Interviewer: A methionine sits among the charged side chains of a helix in our target, a YkuS family protein from Clostridia. Facing it is a 93-residue minibinder.

The target sequence is MPRRVAVEKDLSAIGDHLAENGLEVERVDMTDLTPSRLQGYGAVVISGQTTNFMGMEDIKAKVPVIEAAGKTADEITAMVKERLLLQD

The starting binder is NSLSPAEEREKMRELAQDLAKLLERYAEGPVGKAAEPLPGAEEVKRLLREVEALQEQLKNPNLSREEDEQIAQQLKTIIRQLFRILEEIRAAN

Predicted structure:
């Protein structure tokens, strides 16, 4: 199965843009993410306002995290595609 | 994971084109010789030229499998470097 992109629920416009670009998007509440759920994701997109996201350093160690703040939808899409295509 | 080598090359080409568009301001450098360049502009310009050169090399139908894979890996490395620069530019605002 191709890797999905987890998108913070509040970023609905970003999630829509990613889906329109052919990416498989799952809308998630960041408080519901656990390390075990991350195995299906190739990237996680967050607003940058989620400062109390428990275990963020553990998440970043397992999956790329892209902050949406300060970036256009086109930039976020390219960054997500890069992470999915050029995964280490 | 399921992409053929040809499909992967095409996706990398498309991504490189998107990236060049996103970094256009940093790739253009100063027009006048007296103007001060943006931070990192010469490195971005150099890396984008390297991407173009590697993509041209991959068009050679006579590459061995090993040569093709080596050039493609170099291309991936440079694209990753350019994306790190893009992220740094956006973080610095």
């Amino acid at each position: 199965m191709p890797r999905r992109v987890a998108v913070e629920k509040d970023l609905s416009a970003i999630g829509d843009h990613l889906a329109e670009n052919g990416l498989e998007v799952e809308r998630v509440d960041m408080t519901d993410l656990t390390p075990s759920r991350l195995q299906g994701y190739g990237a996680v997109v967050i607003s940058g306002q989620t400062t109390n996201f428990m275990g963020m350093e553990d998440i970043k160690a397992k999956v790329p995290v892209i902050e949406a703040a300060g970036k256009t939808a086109d930039e976020i899409t390219a960054m997500v595609k890069e992470r999915l295509l050029l995964q280490d | 994971n399921s992409l053929s080598p040809a499909e992967e090359r095409e996706k990398m080409r498309e991504l490189a084109q998107d990236l060049a568009k996103l970094l256009e301001r940093y790739a253009e450098g100063p027009v006048g010789k007296a103007a001060e360049p943006l931070p990192g502009a010469e490195e971005v310009k150099r890396l984008l030229r390297e991407v173009e050169a590697l993509q041209e090399q991959l068009k050679n139908p006579n590459l061995s499998r090993e040569e093709d894979e080596q050039i493609a890996q170099q291309l991936k490395t440079i694209i990753r470097q350019l994306f790190r620069i893009l992220e740094e530019i956006r973080a610095a605002n």

How should we read the mutants?

Designer: Both the structures and the effects judged from their interfaces are computed, not measured. Each mutant is compared with its parent, the best design so far.

Interviewer: In the binder's first helix, Leu15 rests against target Ala78, Lys81 and Glu82. What does L15F do?

Designer: It is predicted to impair binding severely. No reliable bound arrangement emerges, perhaps because the rigid ring cannot fit where leucine does. The starting design remains the parent.

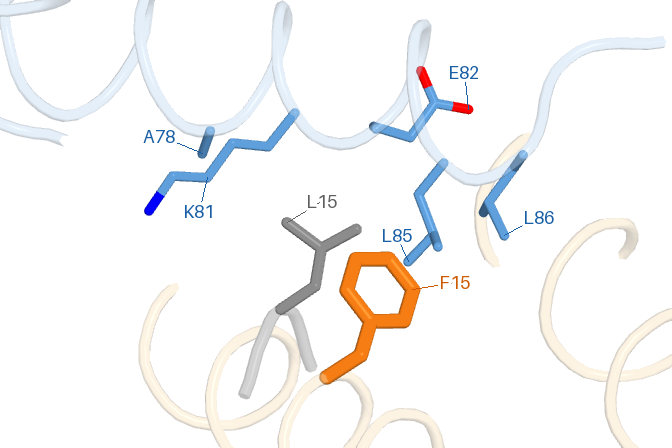
L15F, with the old side chain gray, the new one orange, and target residues including Ala78, Lys81 and Glu82 blue. These views use one predicted model apiece and draw its polar contacts as dashes; the description keeps to bonds found in a majority of the models.

Interviewer: Binder Phe83, in the third helix, touches that methionine, target Met79, along with Ala78 and Glu82. What about F83Y?

Designer: Computed binding goes down sharply, and the binder's placement becomes uncertain. Tyrosine adds only a hydroxyl, which may be costly to bury against alanine and methionine.

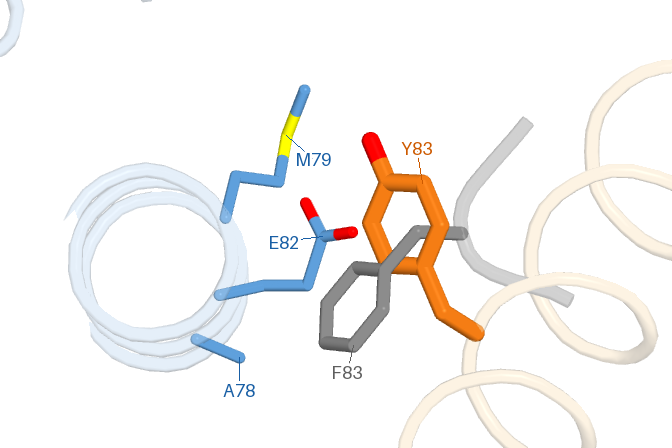
F83Y beside target Ala78, Met79 and Glu82.

Interviewer: L22R replaces a first-helix leucine that lies against target Asp74 and Glu75. How does it fare?

Designer: The predicted effect is strongly negative, with no dependable docking. Arginine could in principle pair with those acids, but a compact nonpolar shape seems to matter more here.

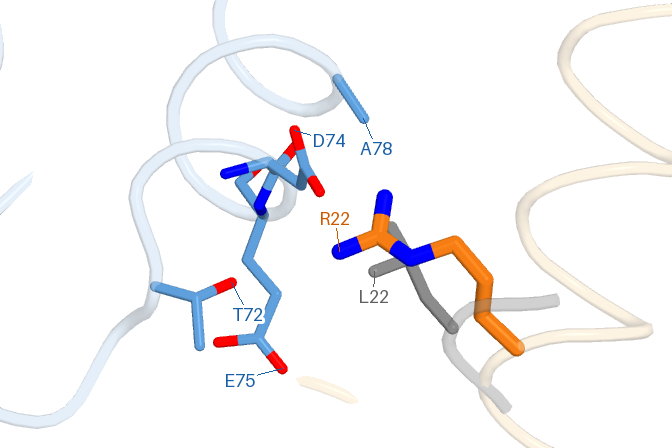
L22R near target Thr72, Asp74, Glu75 and Ala78.

Interviewer: Back at binder Leu15, beside target Ala78, Lys81 and Glu82, what happens with L15M?

Designer: Predicted affinity decreases greatly, and the complex is poorly defined. Methionine and phenylalanine are both hydrophobic, so this spot probably depends on leucine's particular branched shape.

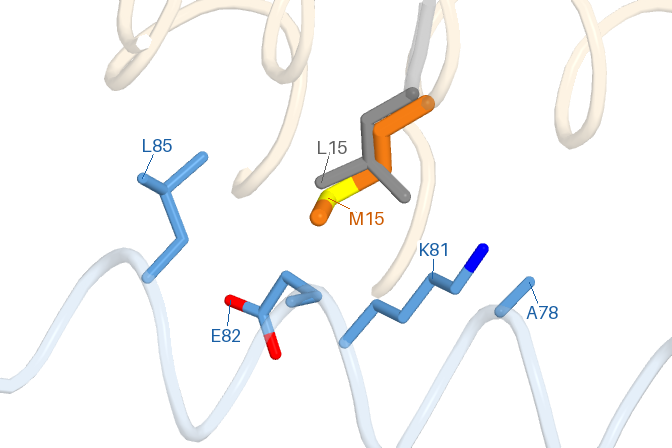
L15M with target Ala78, Lys81, Glu82 and Leu85.

Interviewer: F83H changes the ring lying over target Ala78, Met79 and Glu82. What follows?

Designer: A large drop in computed binding, with no clear placement. Histidine is smaller and more polar, and presumably covers this patch less well.

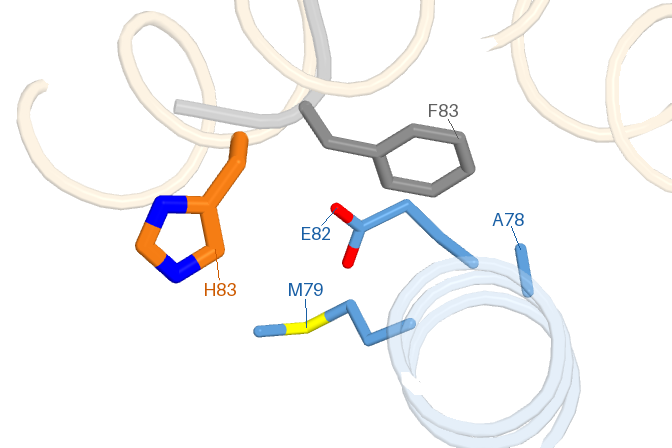
F83H facing target Ala78, Met79 and Glu82.

Interviewer: And F83P, at that same contact?

Designer: It is predicted to impair binding badly. The new contacts are uncertain, but proline removes the aromatic surface and may also distort the binder's helix.

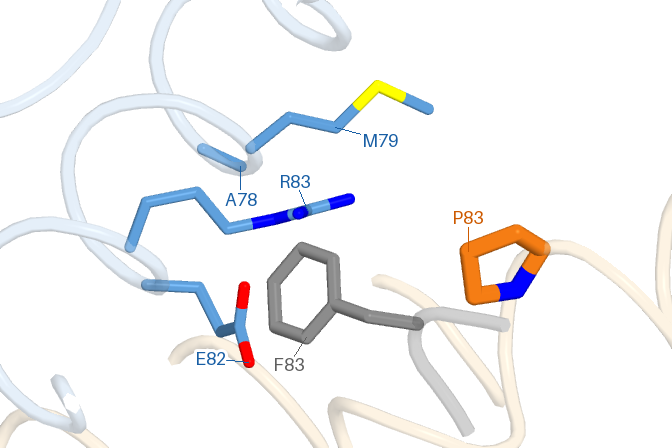
F83P alongside target Ala78, Met79, Glu82 and Arg83.

Interviewer: Binder Lys76, in the third helix, leans on Leu86 in the target's tail. What does K76Q give?

Designer: Predicted affinity decreases steeply, leaving no trustworthy arrangement. Glutamine is shorter and uncharged, so lost reach or lost charge could be responsible.

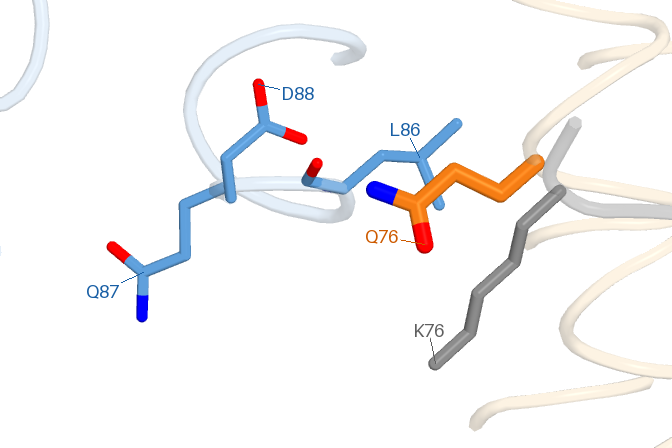
K76Q near target Leu86, Gln87 and Asp88.

Interviewer: K76L swaps that lysine, against target Leu86, for a hydrophobic residue. What is the result?

Designer: The predicted effect is heavily negative, and the docking is unresolved. Nonpolar character alone apparently cannot replace lysine, though the original contact doesn't explain so large a loss.

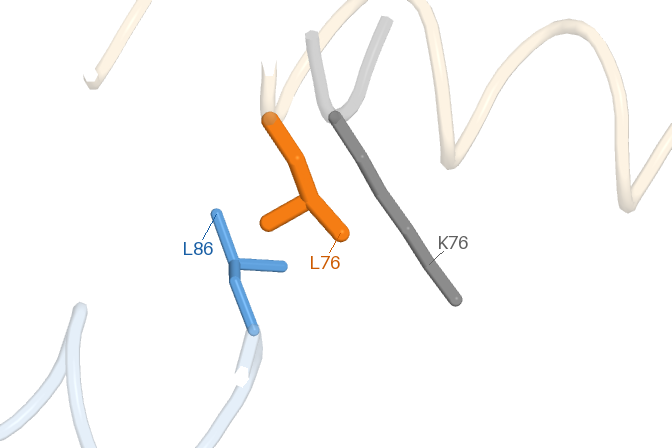
K76L beside target Leu86.

Interviewer: F83D puts an acid where the ring meets target Ala78, Met79 and Glu82. How does that compare?

Designer: Computed binding goes far down, without a credible bound position. Aspartate probably sacrifices nonpolar packing and may repel target Glu82.

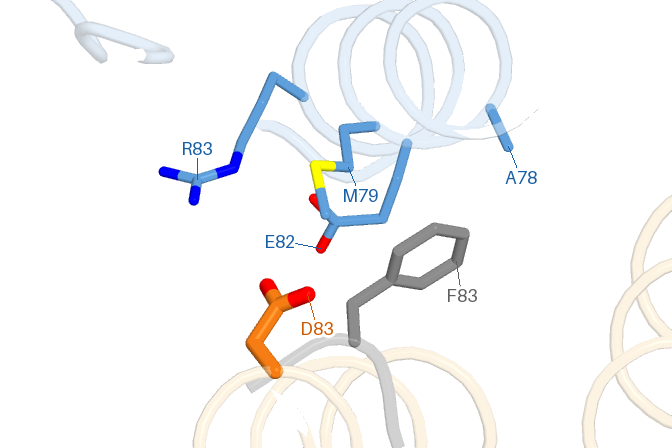
F83D with target Ala78, Met79, Glu82 and Arg83.

Interviewer: F83K/L86I changes that same phenylalanine and the binder's own Leu86, a third-helix residue grazing target Glu75. What happens?

Designer: Predicted affinity decreases, and neither new side chain can be placed reliably. Losing the ring is a plausible cause, but the substitutions aren't separated. The parent is still the starting design.

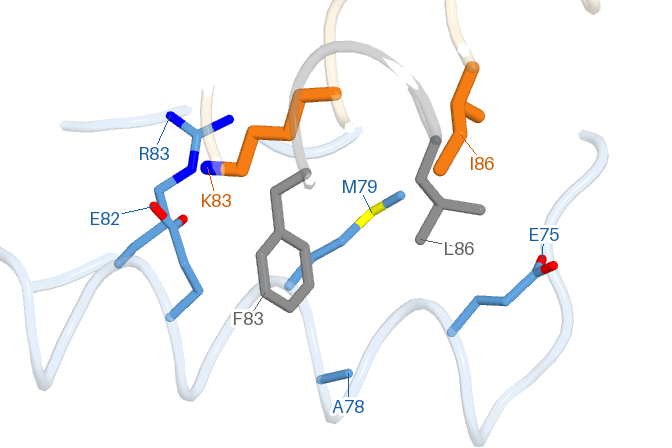
F83K/L86I near target Glu75, Ala78, Met79 and Glu82.

Interviewer: Binder Lys11, in the first helix, contacts target Leu85. What about K11I?

Designer: It is predicted to improve binding, and becomes the parent. Ile11 meets target Lys81 as well as Leu85, plausibly suiting their hydrocarbon portions. The binder also shifts: its Leu3 reaches target Pro2, and its Glu14 touches target Lys81 and forms a salt bridge with Arg3. Binder Lys76 and Ile79 leave target Leu86, so the benefit may reflect the whole rearrangement.

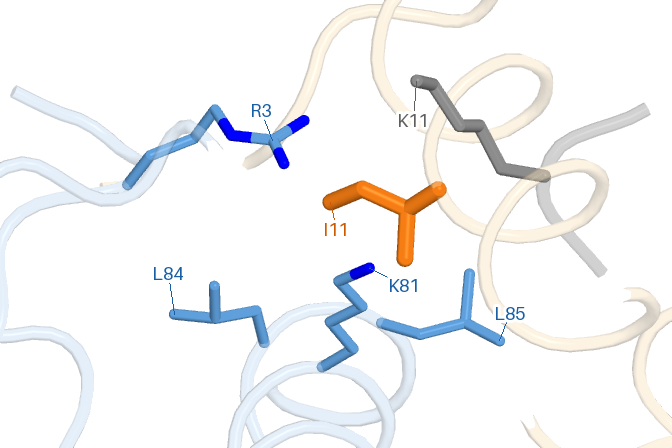
K11I among target Arg3, Lys81, Leu84 and Leu85.

Interviewer: In the binder's opening loop, Asn1 brushes target Gln87 and Ser2 brushes target Asp88. What does N1S/S2N do?

Designer: Computed binding goes up, and both substitutions carry forward. Ser1 makes a backbone hydrogen bond to target Asp88, while Asn2 has no lasting partner. Binder Lys76 regains target Leu86, and binder Ile11 loses target Leu85. Securing the target's tail may help, but neither substitution can take the credit alone.

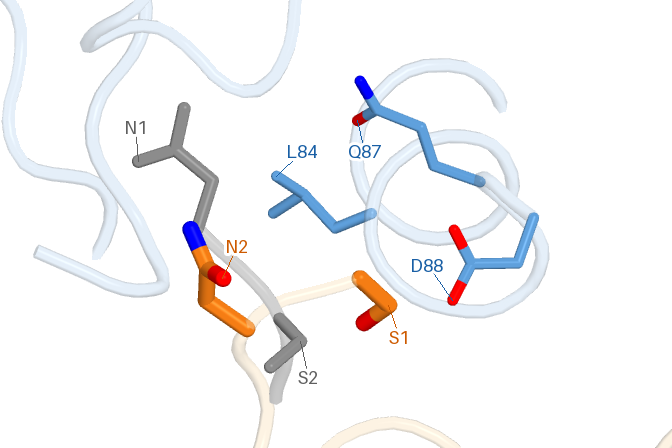
N1S/S2N with target Leu84, Gln87 and Asp88.

Interviewer: S1H/K76F replaces that hydrogen-bonded serine and the lysine now lying along target Leu85 and Leu86. How does it fare?

Designer: The predicted effect is sharply negative, so the parent stays. The binder has no well-defined position. This fits the earlier sensitivity of its Lys76, although the histidine could contribute.

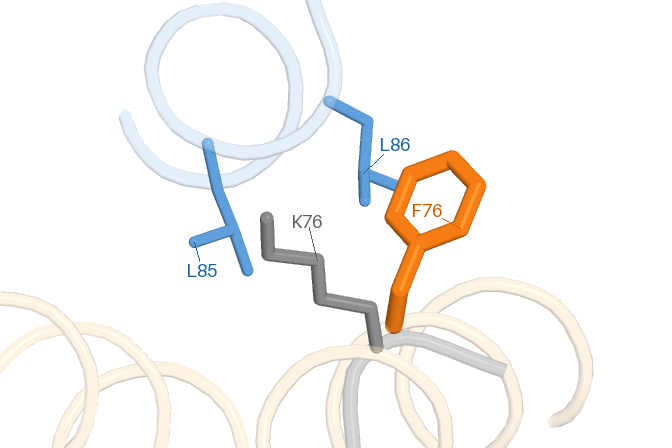
K76F beside target Leu85 and Leu86.

Interviewer: Binder Arg25, in the first helix, forms a salt bridge with target Asp74. What comes of R25M?

Designer: Predicted affinity is about the same, and the parent is kept. Methionine finds no steady contact, and binder Arg90 stops resting on target Lys71. The bridge may add little, as often happens when water competes for the charges.

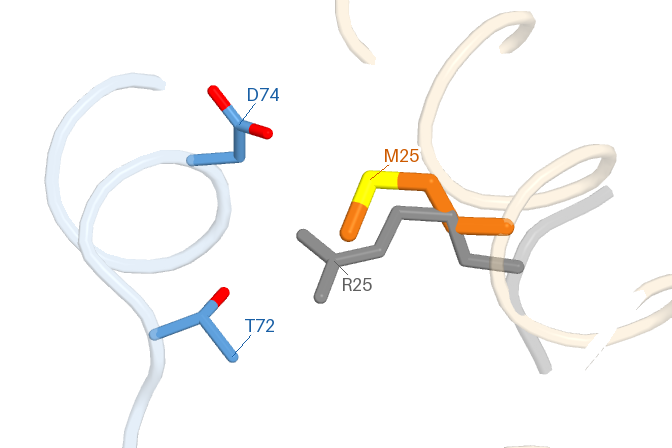
R25M near target Thr72 and Asp74.

Interviewer: I79A shortens a third-helix isoleucine that currently touches target Leu85. What is the effect?

Designer: Predicted affinity increases greatly, making this the new parent. Ala79 sits against target Glu82. Binder Glu8 gains a hydrogen bond to the backbone of target Leu86, binder Ala72 meets that same leucine, and binder Ile11 recovers target Leu85. Contacts from binder Tyr26 to target Glu75 and binder Arg80 to target Leu86 disappear. The smaller side chain probably lets the target's helix end and tail settle more comfortably.

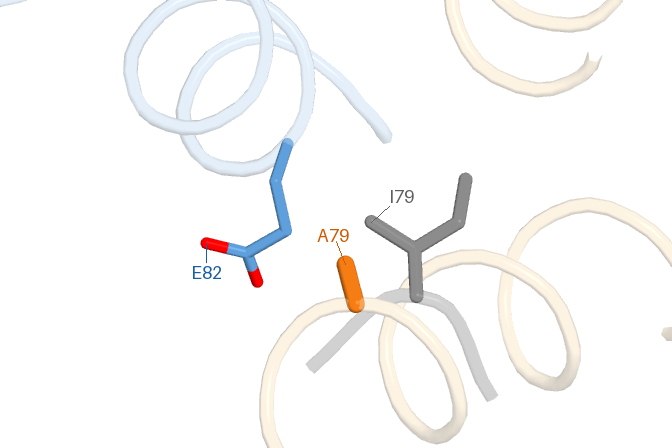
I79A facing target Glu82.

Interviewer: E8R/A79I changes the first-helix glutamate bonded to target Leu86 and the alanine against target Glu82. What then?

Designer: Computed binding goes down, so neither is kept. Arg8 touches target Leu85 and hydrogen-bonds to its backbone, while Ile79 meets target Ala78, Met79 and Glu82. Other contacts appear too, but binder Lys76 loses its salt bridge and hydrogen bond with target Glu82, and binder Ala72 leaves target Leu86. Restored bulk is a likely cause given I79A, though the arginine's share is unknown.

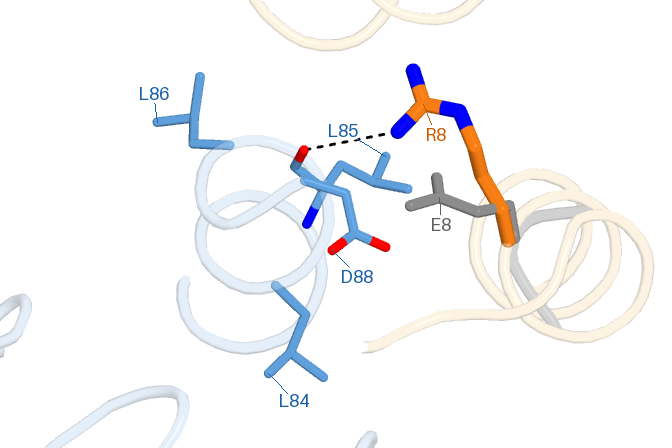
E8R with target Leu84, Leu85, Leu86 and Asp88.

Interviewer: Binder Phe83 now spans target Glu75, Ala78, Met79 and Glu82, and binder Leu86 also touches that Glu75. What does F83T/L86E do?

Designer: The pair is predicted to impair binding and is set aside. Thr83 only skims target Met79, and Glu86 brings its negative charge against target Glu75. Lost packing and repulsion could both matter.

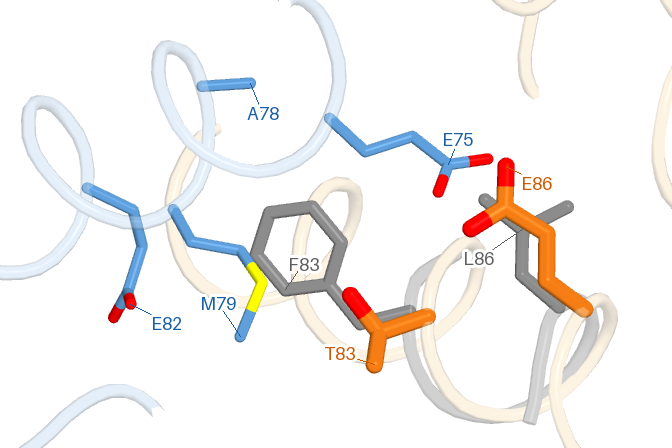
F83T/L86E opposite target Glu75, Ala78, Met79 and Glu82.

Interviewer: Binder Ile11 now nestles among target Arg3, Lys81, Leu84 and Leu85. What if I11K restores the lysine?

Designer: Computed binding is essentially unchanged, and the parent keeps isoleucine. Lys11 scarcely reaches target Leu85. Binder Glu8 loses its hydrogen bond, and binder Glu10 and Glu14 lose their salt bridges to target Arg3. Those losses don't explain a neutral result, but isoleucine's earlier advantage seems to depend on the surrounding sequence.

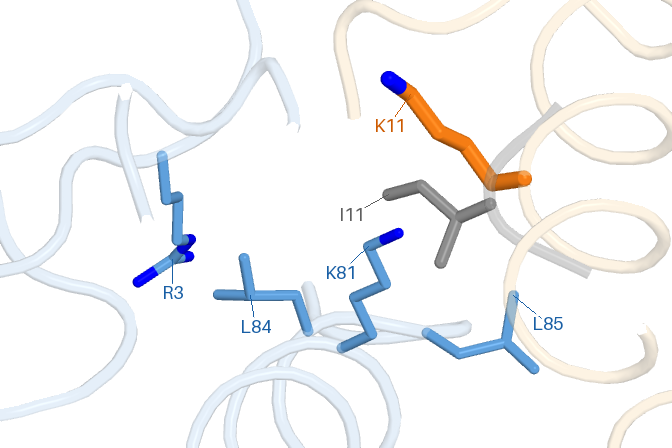
I11K among target Arg3, Lys81, Leu84 and Leu85.

Interviewer: Which design comes out best overall?

Designer: The one carrying N1S/S2N/K11I/I79A, with a confidently modelled interface and far better predicted binding than the start.

Its sequence is SNLSPAEEREIMRELAQDLAKLLERYAEGPVGKAAEPLPGAEEVKRLLREVEALQEQLKNPNLSREEDEQIAQQLKTIARQLFRILEEIRAAN

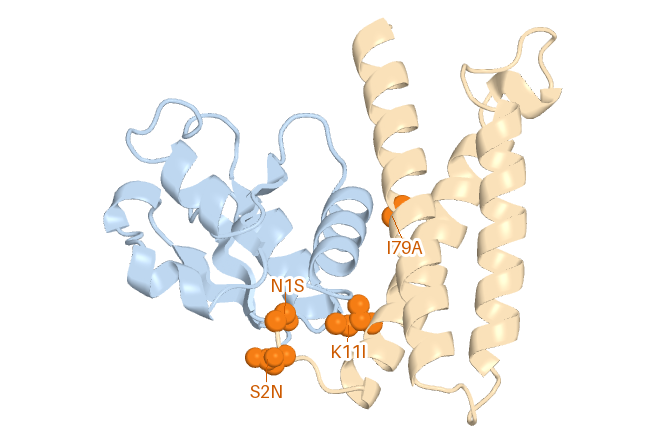
The final complex, with the target pale blue, the binder pale orange, and side chains that differ from the start as orange spheres.

Interviewer: So what does this target want from a binder?

Designer: The predictions favor closely fitted nonpolar side chains along the target helix: binder Phe83 over target Ala78 and Met79, binder Leu15 against target Ala78, Lys81 and Glu82, and binder Leu22 beside target Asp74. They also favor lysine at binder position 76, which in the best design pairs with target Glu82, hydrogen-bonds to the target backbone and lies along target Leu85 and Leu86.

At binder position 79, small alanine is strongly preferred to isoleucine. The binder's Ser1 and Asn2 are favored as a pair, while its Ile11 helps in one setting and is dispensable in another. Salt bridges to target Arg3 and Asp74 appear less important.

The predictions argue against replacing binder Phe83, even with tyrosine, exchanging its Lys76 for a neutral residue, reshaping its Leu15, or putting arginine at position 22 simply because target acids are nearby.